User: What is the target, and where does the binder sit on it? I am starting from a 69-residue minibinder.

Target sequence: MKNLSEEAEKIMTERFGKDTVIALATVENKIPYVRYVNAYYENGAFYIITYALSNKMKHMESNPVIAIAGEWFTAHGKGINLGWFGKEENHKIAKRLKKVFSEWIDNGHNNFDDENTKKTGFSSDS

Starting binder: MIKFKLEKIKDGIYELDIDGGKIIFKLDPKLLKKKKVFNFVSSDDKGKEYEIDALVKDGEVSVFVEEIF

Modelled complex:
């Protein structure tokens, strides 16, 4: 998403500039897959934190084409793996996401066997 | 299509039966009012791995399941 009008950006920020849920579609071998993700919109990009070895991350690595859907909104975009959440290059966005997802981000997954849980950043420029 | 049955064992503990394999997973009851999607990987009692999205809406949990190869 590029060069939104001021009105459109205001609507996007009001709807999605918070801890929200969107549908994220990815593609592997011409087969579409879709799931819900916790997401945050800022400046033309949706950010998610997800398990690094998830199917969605594997799909985006081989084919970055994605689609998203939210409340009265759909878009196509490119999935960008920003790497590990704690990585130095991600400090600014990670700090933002810690605020946005503050009610749950420090507790991670609630499965006591989640020792392999990893966090990653993701953005969509649709 | 994956056939599955989700059952709440007790507060925060769920059993997911997929094609005869069983997964027991925990969601922290304190987070059920805060986090809407829980995404994790788990193995059933036959060793088969699944990616699970547990969706929380109005205090109720439903699941979305994907196989992992």
């Amino acid at each position: 998403m590029k060069n939104l009008s001021e009105e459109a950006e205001k609507i996007m920020t009001e709807r999605f500039g918070k801890d929200t849920v969107i549908a994220l579609a990815t593609v592997e071998n011409k087969i579409p897959y879709v799931r819900y993700v916790n997401a945050y919109y800022e400046n033309g990009a949706f950010y998610i934190i997800t398990y690094a070895l998830s199917n969605k991350m594997k799909h985006m690595e081989s084919n970055p084409v994605i689609a998203i859907a939210g409340e009265w909104f759909t878009a196509h975009g490119k999935g960008i793996n920003l790497g590990w959440f704690g990585k130095e290059e991600n400090h600014k966005i990670a700090k933002r996401l810690k605020k946005v997802f503050s009610e749950w981000i420090d507790n991670g997954h609630n499965n006591f066997d989640d020792e392999n849980t990893k966090k990653t950043g993701f953005s969509s420029d649709s | 299509m994956i056939k599955f049955k989700l059952e709440k064992i007790k507060d925060g503990i769920y059993e997911l039966d997929i094609d005869g394999g069983k997964i027991i997973f925990k969601l922290d009851p304190k987070l059920l009012k805060k986090k809407k999607v829980f995404n994790f990987v788990s193995s059933d009692d036959k060793g088969k791995e699944y990616e699970i999205d547990a969706l929380v809406k109005d205090g109720e949990v439903s699941v979305f399941v994907e196989e992992i190869f």

Model: The target is a pyridoxamine 5'-phosphate oxidase family protein from the Terrabacteria group. Its site includes strand residues Val21 and Tyr33 through Asn38, helix residues Asn55, Lys56 and Lys58, and loops carrying Asp19, Thr50, Tyr51, Leu53, Ser54, Glu103, Trp104 and Asn107. None of these binders has been made or tested, so all structures and binding effects are predictions.

User: For the binder variant with Leu31Asn and Asp53Val, which way does binding move?

Model: The binder's loop residue Leu31 rests against target Trp104 and Asn107, while its strand residue Asp53 grazes target Arg35 and Tyr36. Predicted binding moves downward. The variant has no reliable pose, so its contacts are unknown. A small polar asparagine may cover the tryptophan poorly, but either substitution could be responsible. The starting design remains the current lead.

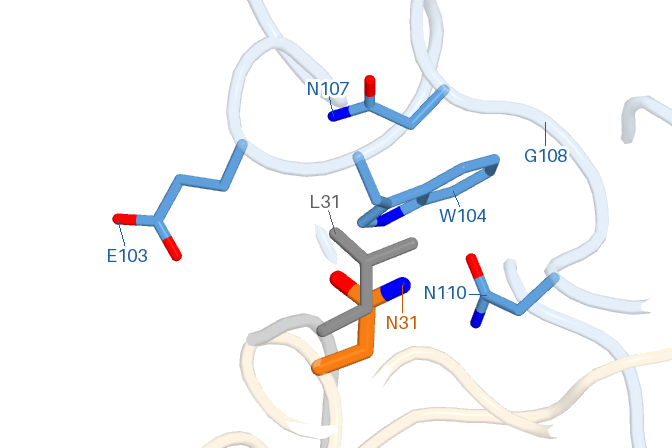
Leu31Asn overlaid on the earlier pose near target Glu103, Trp104 and Asn107, with the old side chain gray, the new one orange and target residues blue. In every panel, a dashed line is a polar contact in that particular model; the text goes by what most predictions agree on, which may be fewer bonds.

User: If the Asn39Glu variant were built, would it beat the current lead?

Model: Asn39, on the binder's fourth strand, hydrogen-bonds to target Thr50 and Lys56. The variant would most likely win, according to the prediction. Glutamate keeps the Thr50 bond, packs against target Thr50 and Tyr51, and forms a salt bridge with Lys56. Binder Asp53 also settles against target Arg35. Longer reach and a charge that complements the lysine probably explain the gain, and Asn39Glu is carried forward.

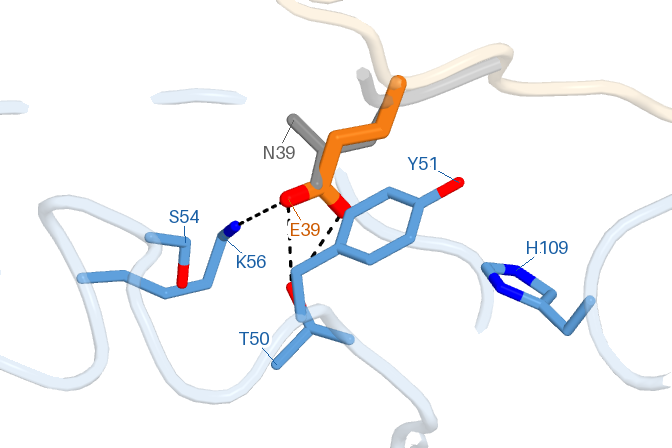
Asn39Glu beside target Thr50, Tyr51 and Lys56.

User: What happens to binding with Lys36Tyr and Glu39Gln?

Model: The binder's loop residue Lys36 lies against target Val21 and holds target Asp19 through a salt bridge and a backbone hydrogen bond. Binder Glu39 engages target Thr50, Tyr51 and Lys56. Predicted binding gets much weaker, and no dependable pose emerges. Both replacements are neutral, so losing two salt bridges at once is a plausible cause.

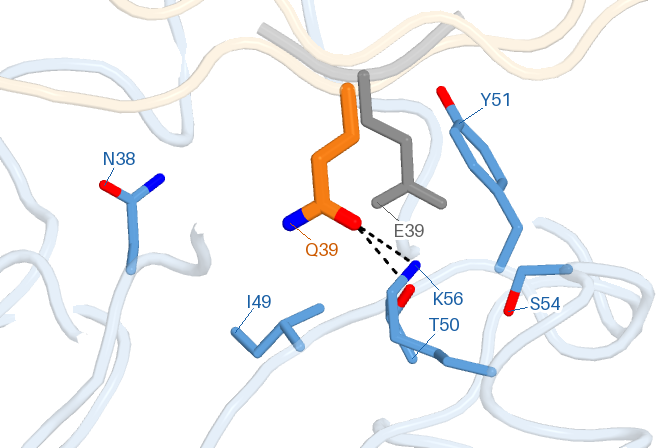
Glu39Gln among target Thr50, Tyr51 and Lys56.

User: Can I order Lys35Val with Phe64Leu without worrying about losing binding?

Model: In the binder, loop residue Lys35 lies against target Trp104, and Phe64 on the sixth strand meets target Tyr36. No, binding is expected to drop. The new contacts are uncertain. Each smaller side chain may struggle to reach its aromatic partner, though their effects cannot be separated here.

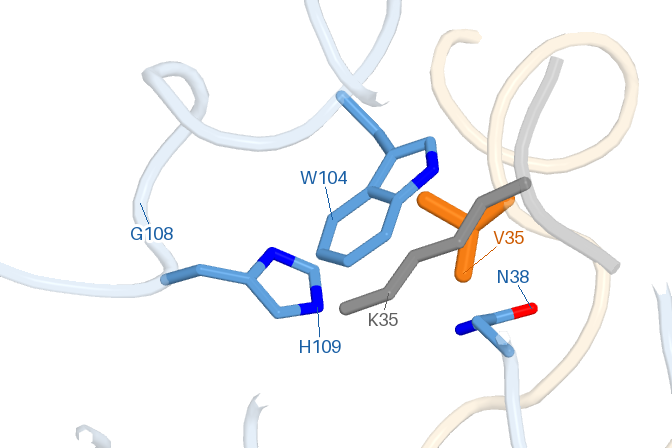
Lys35Val near target Asn38, Trp104 and His109.

User: In which direction do Lys10Ser and Lys35Asn take binding?

Model: Lys10, on the binder's first strand, has no lasting contact with the target, whereas binder Lys35 touches target Trp104. Computed binding deteriorates, and the variant cannot be placed with confidence. Position 35 is the likelier cause because it sits at the interface, but this pair alone cannot establish that.

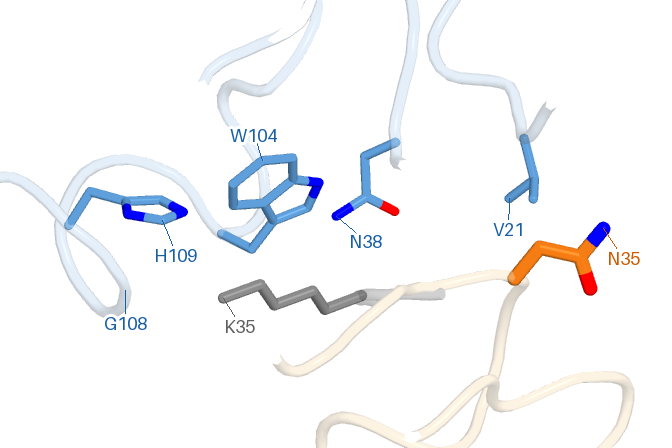
Lys35Asn overlaid on the earlier pose near target Val21, Asn38 and Trp104.

User: Would a variant with Lys34Ile and Glu39Ser outperform the current lead?

Model: The binder's loop residue Lys34 leans on target Glu103, and its Glu39 links target Thr50, Tyr51 and Lys56. Probably not; it is predicted to fall short. Isoleucine touches both Glu103 and Trp104 on the target, but serine only brushes Lys56. The lost hydrogen bond and salt bridge may matter, as may removing the positive charge beside Glu103.

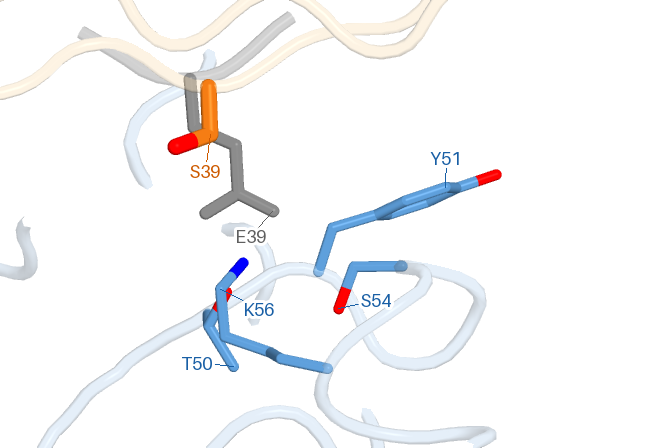
Glu39Ser beside target Thr50, Tyr51 and Lys56.

User: What if we go with Lys35Asn alone?

Model: This isolates the binder lysine that lies against target Trp104. Predicted binding gets weaker, again without a trustworthy pose, so a loss occurs even without Lys10Ser. Lysine's long hydrocarbon stem can lie along an aromatic ring, and the shorter, polar asparagine probably cannot reproduce that contact.

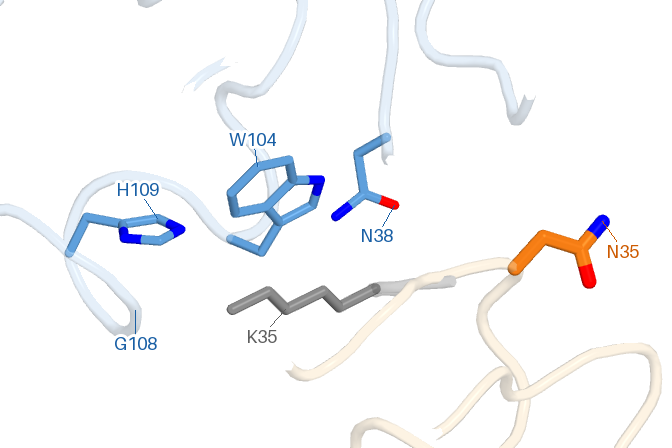
Lys35Asn superimposed on the earlier pose beside target Trp104 and His109.

User: Is it safe for binding to order Glu66Leu with Phe69Tyr?

Model: Glu66, on the binder's sixth strand, forms a salt bridge with target Arg35 and a hydrogen bond with target Asn55. The binder's terminal Phe69 has no regular partner. No, binding likely drops in this prediction. No clear pose is available, but leucine's side chain can make neither polar interaction, which makes it the stronger suspect.

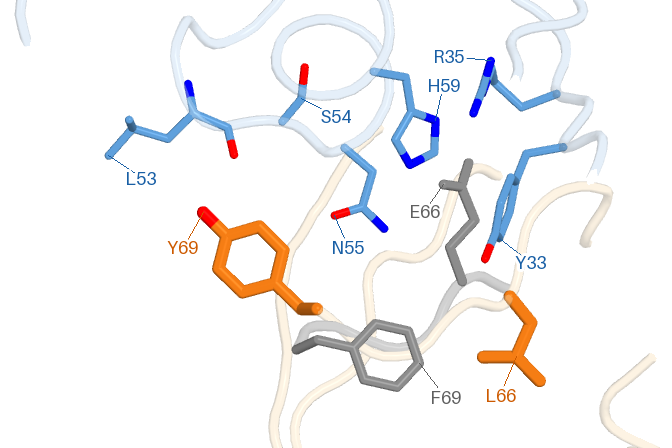
Glu66Leu and Phe69Tyr overlaid on the earlier pose near target Tyr33, Arg35 and Asn55.

User: For Val41Ile with Phe64Asn, what is the direction of any change?

Model: In the current lead, Val41 on the fourth strand makes no persistent target contact, and Phe64 sits against target Tyr36. The predicted direction is upward: binding improves. Ile41 also lacks a steady partner, Asn64 packs against target Arg35, and binder Glu51 loses its packing against target Asn55. A smaller, polar residue may suit the arginine's surroundings, or isoleucine may support the strand, but the contacts do not settle it. Both substitutions join the current lead.

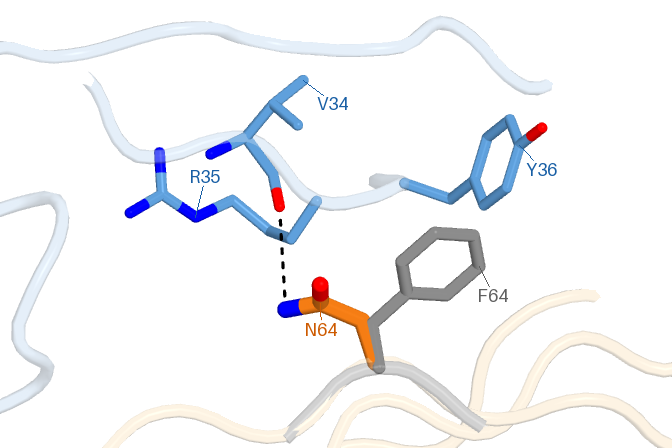
Phe64Asn beside target Val34, Arg35 and Tyr36.

User: Assuming Phe69Arg were built, would it beat that design?

Model: Phe69, at the binder's tail, has no stable hold on the target. Probably not; the modelled variant falls short. Arginine only skims target Asn55 and Lys58. Binder Leu31 and Glu39 gain packing against target Glu103 and Thr50, respectively, while binder Asn64 loses target Arg35. A positive charge near Lys58 may be unfavorable.

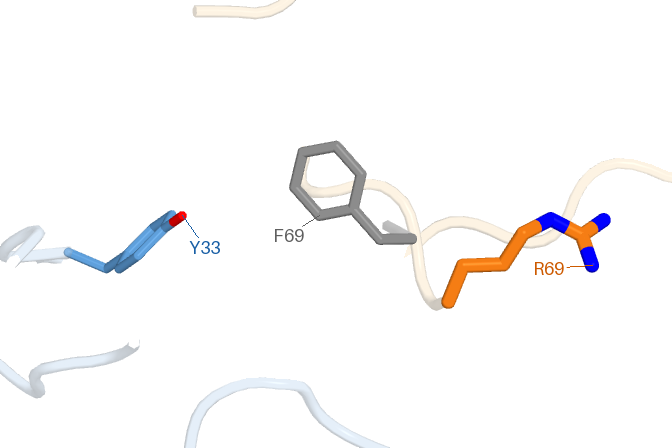
Phe69Arg with target Tyr33.

User: What happens with Leu31Ile and Lys35Ala?

Model: Both binder loop residues press against target Trp104 in the current lead. Binding is predicted to get far weaker. Ile31 just grazes target Asn107, and Ala35 has no consistent contact. Although binder Glu39 gains packing against target Thr50, uncovering the tryptophan probably costs much more. Neither substitution can be blamed separately.

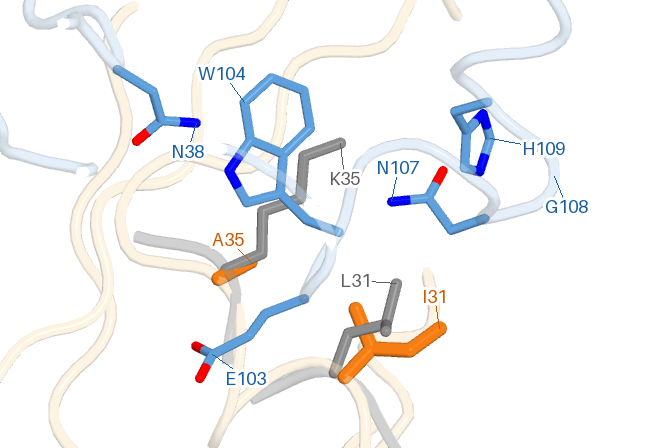
Leu31Ile and Lys35Ala around target Trp104 and Asn107.

User: Can I order Lys34Leu and expect to keep binding?

Model: Binder Lys34 rests against target Glu103. No, computed binding drops sharply. Leucine still touches Glu103, but binder Val37 loses its packing against target Val21, and binder Asn64 loses target Arg35. The lysine may supply a useful attraction to the glutamate even without a salt bridge. That fits the variant containing Lys34Ile too, though it does not explain why this loss is so large.

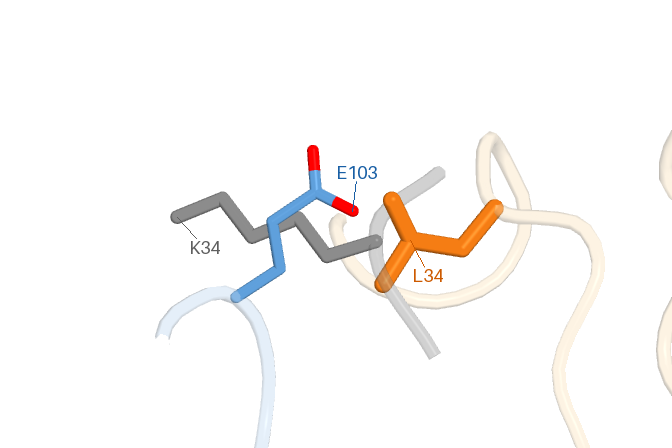
Lys34Leu next to target Glu103.

User: Which way does binding go with Glu39Trp and Leu55Ile?

Model: Binder Glu39 bonds to target Thr50, touches Tyr51 and pairs with Lys56, while Leu55 on the binder's fifth strand meets target Tyr36. Predicted binding goes steeply downward, with no convincing pose. Tryptophan removes the charge and may be too bulky here. Isoleucine's different branching could also disturb the contact with Tyr36.

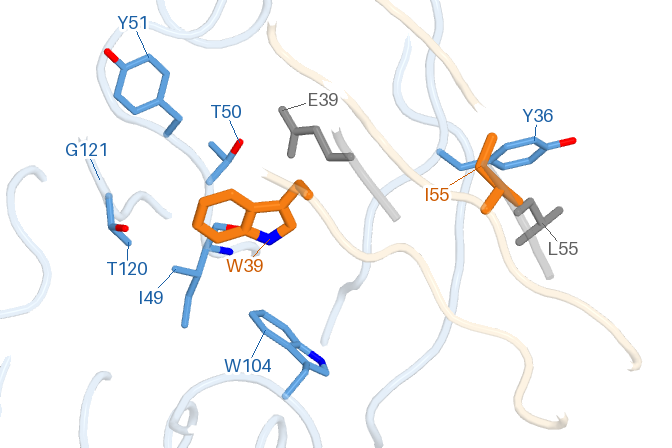
Glu39Trp and Leu55Ile near target Tyr36, Thr50 and Tyr51.

User: Would Leu31Tyr bind better than the current lead?

Model: Binder Leu31 sits against target Trp104. Probably not; the prediction puts it behind. Tyrosine hydrogen-bonds to the backbone of target Glu103 and both bonds to and packs against target Asn107, but the Trp104 contact disappears. The new hydrogen bonds, which must compete with water, apparently do not repay the lost nonpolar packing.

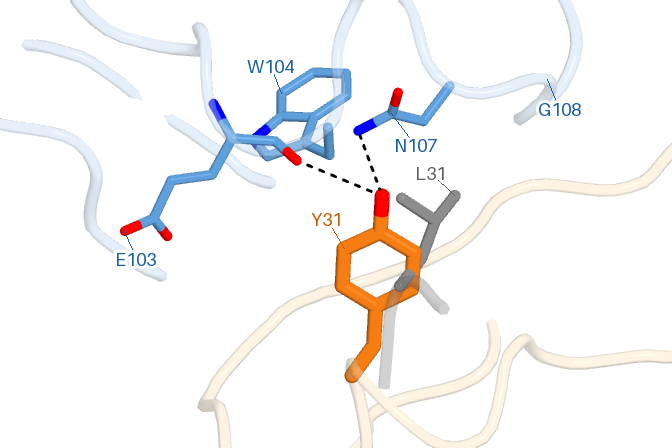
Leu31Tyr among target Glu103, Trp104 and Asn107.

User: What does Glu51Asn do to binding?

Model: Glu51, on the binder's fifth strand, touches target Ser54, hydrogen-bonds to the backbone of target Asn55 and forms a salt bridge with target Lys56. Modelled binding weakens. Asparagine retains only the Ser54 contact. Elsewhere, binder Leu31 gains target Glu103 and binder Asn64 loses target Arg35. The shorter, neutral side chain probably lacks the reach and charge this spot needs.

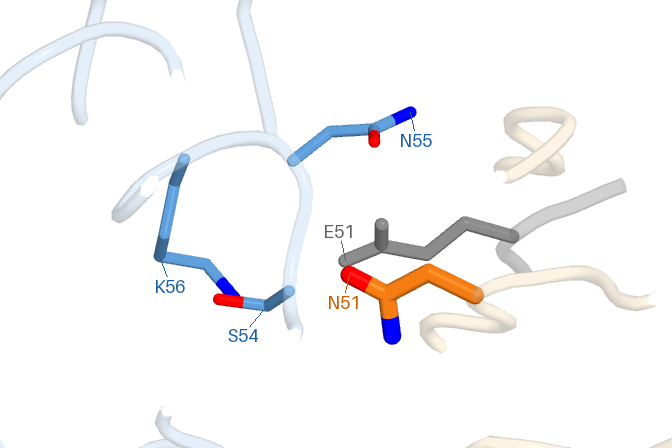
Glu51Asn beside target Ser54, Asn55 and Lys56.

User: Could I order Glu39Asp with Glu66Tyr without risking binding?

Model: Binder Glu39 engages target Thr50, Tyr51 and Lys56, and binder Glu66 holds target Arg35 and Asn55. No, binding is expected to fall a long way. Aspartate keeps the hydrogen bond and salt bridge but loses Tyr51, while tyrosine only brushes target Val34 and Asn55. Binder Glu51 gains a hydrogen bond to Asn55, and binder Asn64 loses Arg35. Giving up the salt bridge to that arginine is a likely cost, though the shorter acid may contribute.

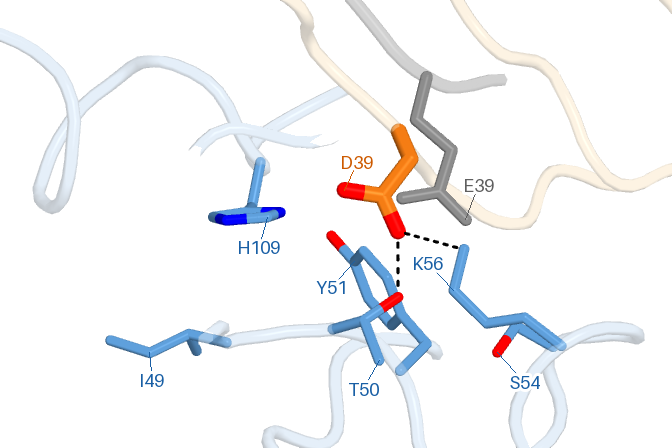
Glu39Asp near target Thr50, Tyr51 and Lys56.

User: For Asn64Val with Ile68Tyr, which way does binding shift?

Model: Binder Asn64 lies against target Arg35, and Ile68 in the binder's tail scarcely reaches target Asn55. Predicted binding shifts upward. Valine packs against both Arg35 and Tyr36 of the target. Tyrosine covers target Leu53 and Ser54 and hydrogen-bonds to the Leu53 backbone and to target Lys58. Binder Glu51 regains packing against Asn55, and the backbone of binder Phe69 bonds to Lys58. Valine suits a strand and tyrosine may anchor the tail, but their shares are unknown. Both are kept.

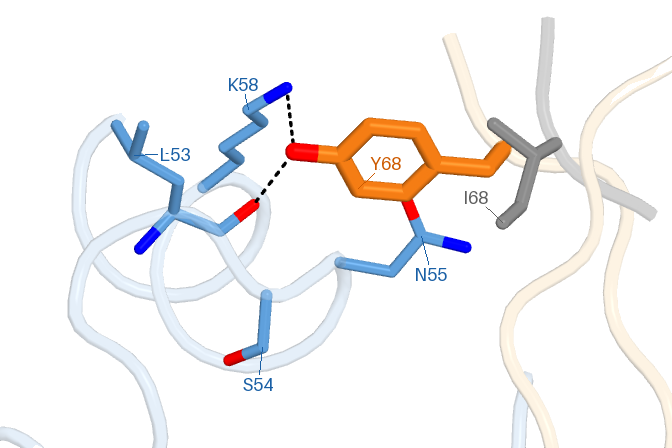
Ile68Tyr beside target Leu53, Ser54, Asn55 and Lys58.

User: Which design comes out best overall?

Model: The one carrying Asn39Glu, Val41Ile, Phe64Val and Ile68Tyr relative to the start. It is predicted to bind far better than the starting design, and its interface is modelled with confidence.

Final binder: MIKFKLEKIKDGIYELDIDGGKIIFKLDPKLLKKKKVFEFISSDDKGKEYEIDALVKDGEVSVVVEEYF

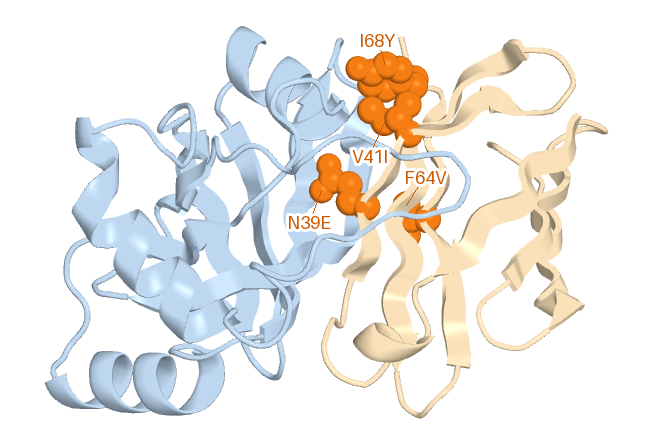
The whole final complex, with the target pale blue, the binder pale orange and side chains that differ from the start as orange spheres.

User: What does this target want from a binder?

Model: The predictions favor glutamates facing its positive charges: binder positions 39 and 51 at target Lys56, and position 66 at target Arg35. Single substitutions support the first two, while the case for 66 rests on paired changes.

They also favor keeping binder Leu31 and Lys35 against target Trp104, with binder Lys34 and Lys36 near target Glu103 and Asp19. Nonpolar side chains at binder positions 37, 55 and 64 cover the target's strands around Tyr36, although Val37 is never varied. In the tail, tyrosine at 68 offers both packing and hydrogen bonds, with its predicted benefit seen only alongside Val64.

The predictions argue against neutralizing or shortening the interface glutamates, replacing the loop lysines with neutral residues, putting arginine at the binder's end, or trading the packing on target Trp104 for extra hydrogen bonds.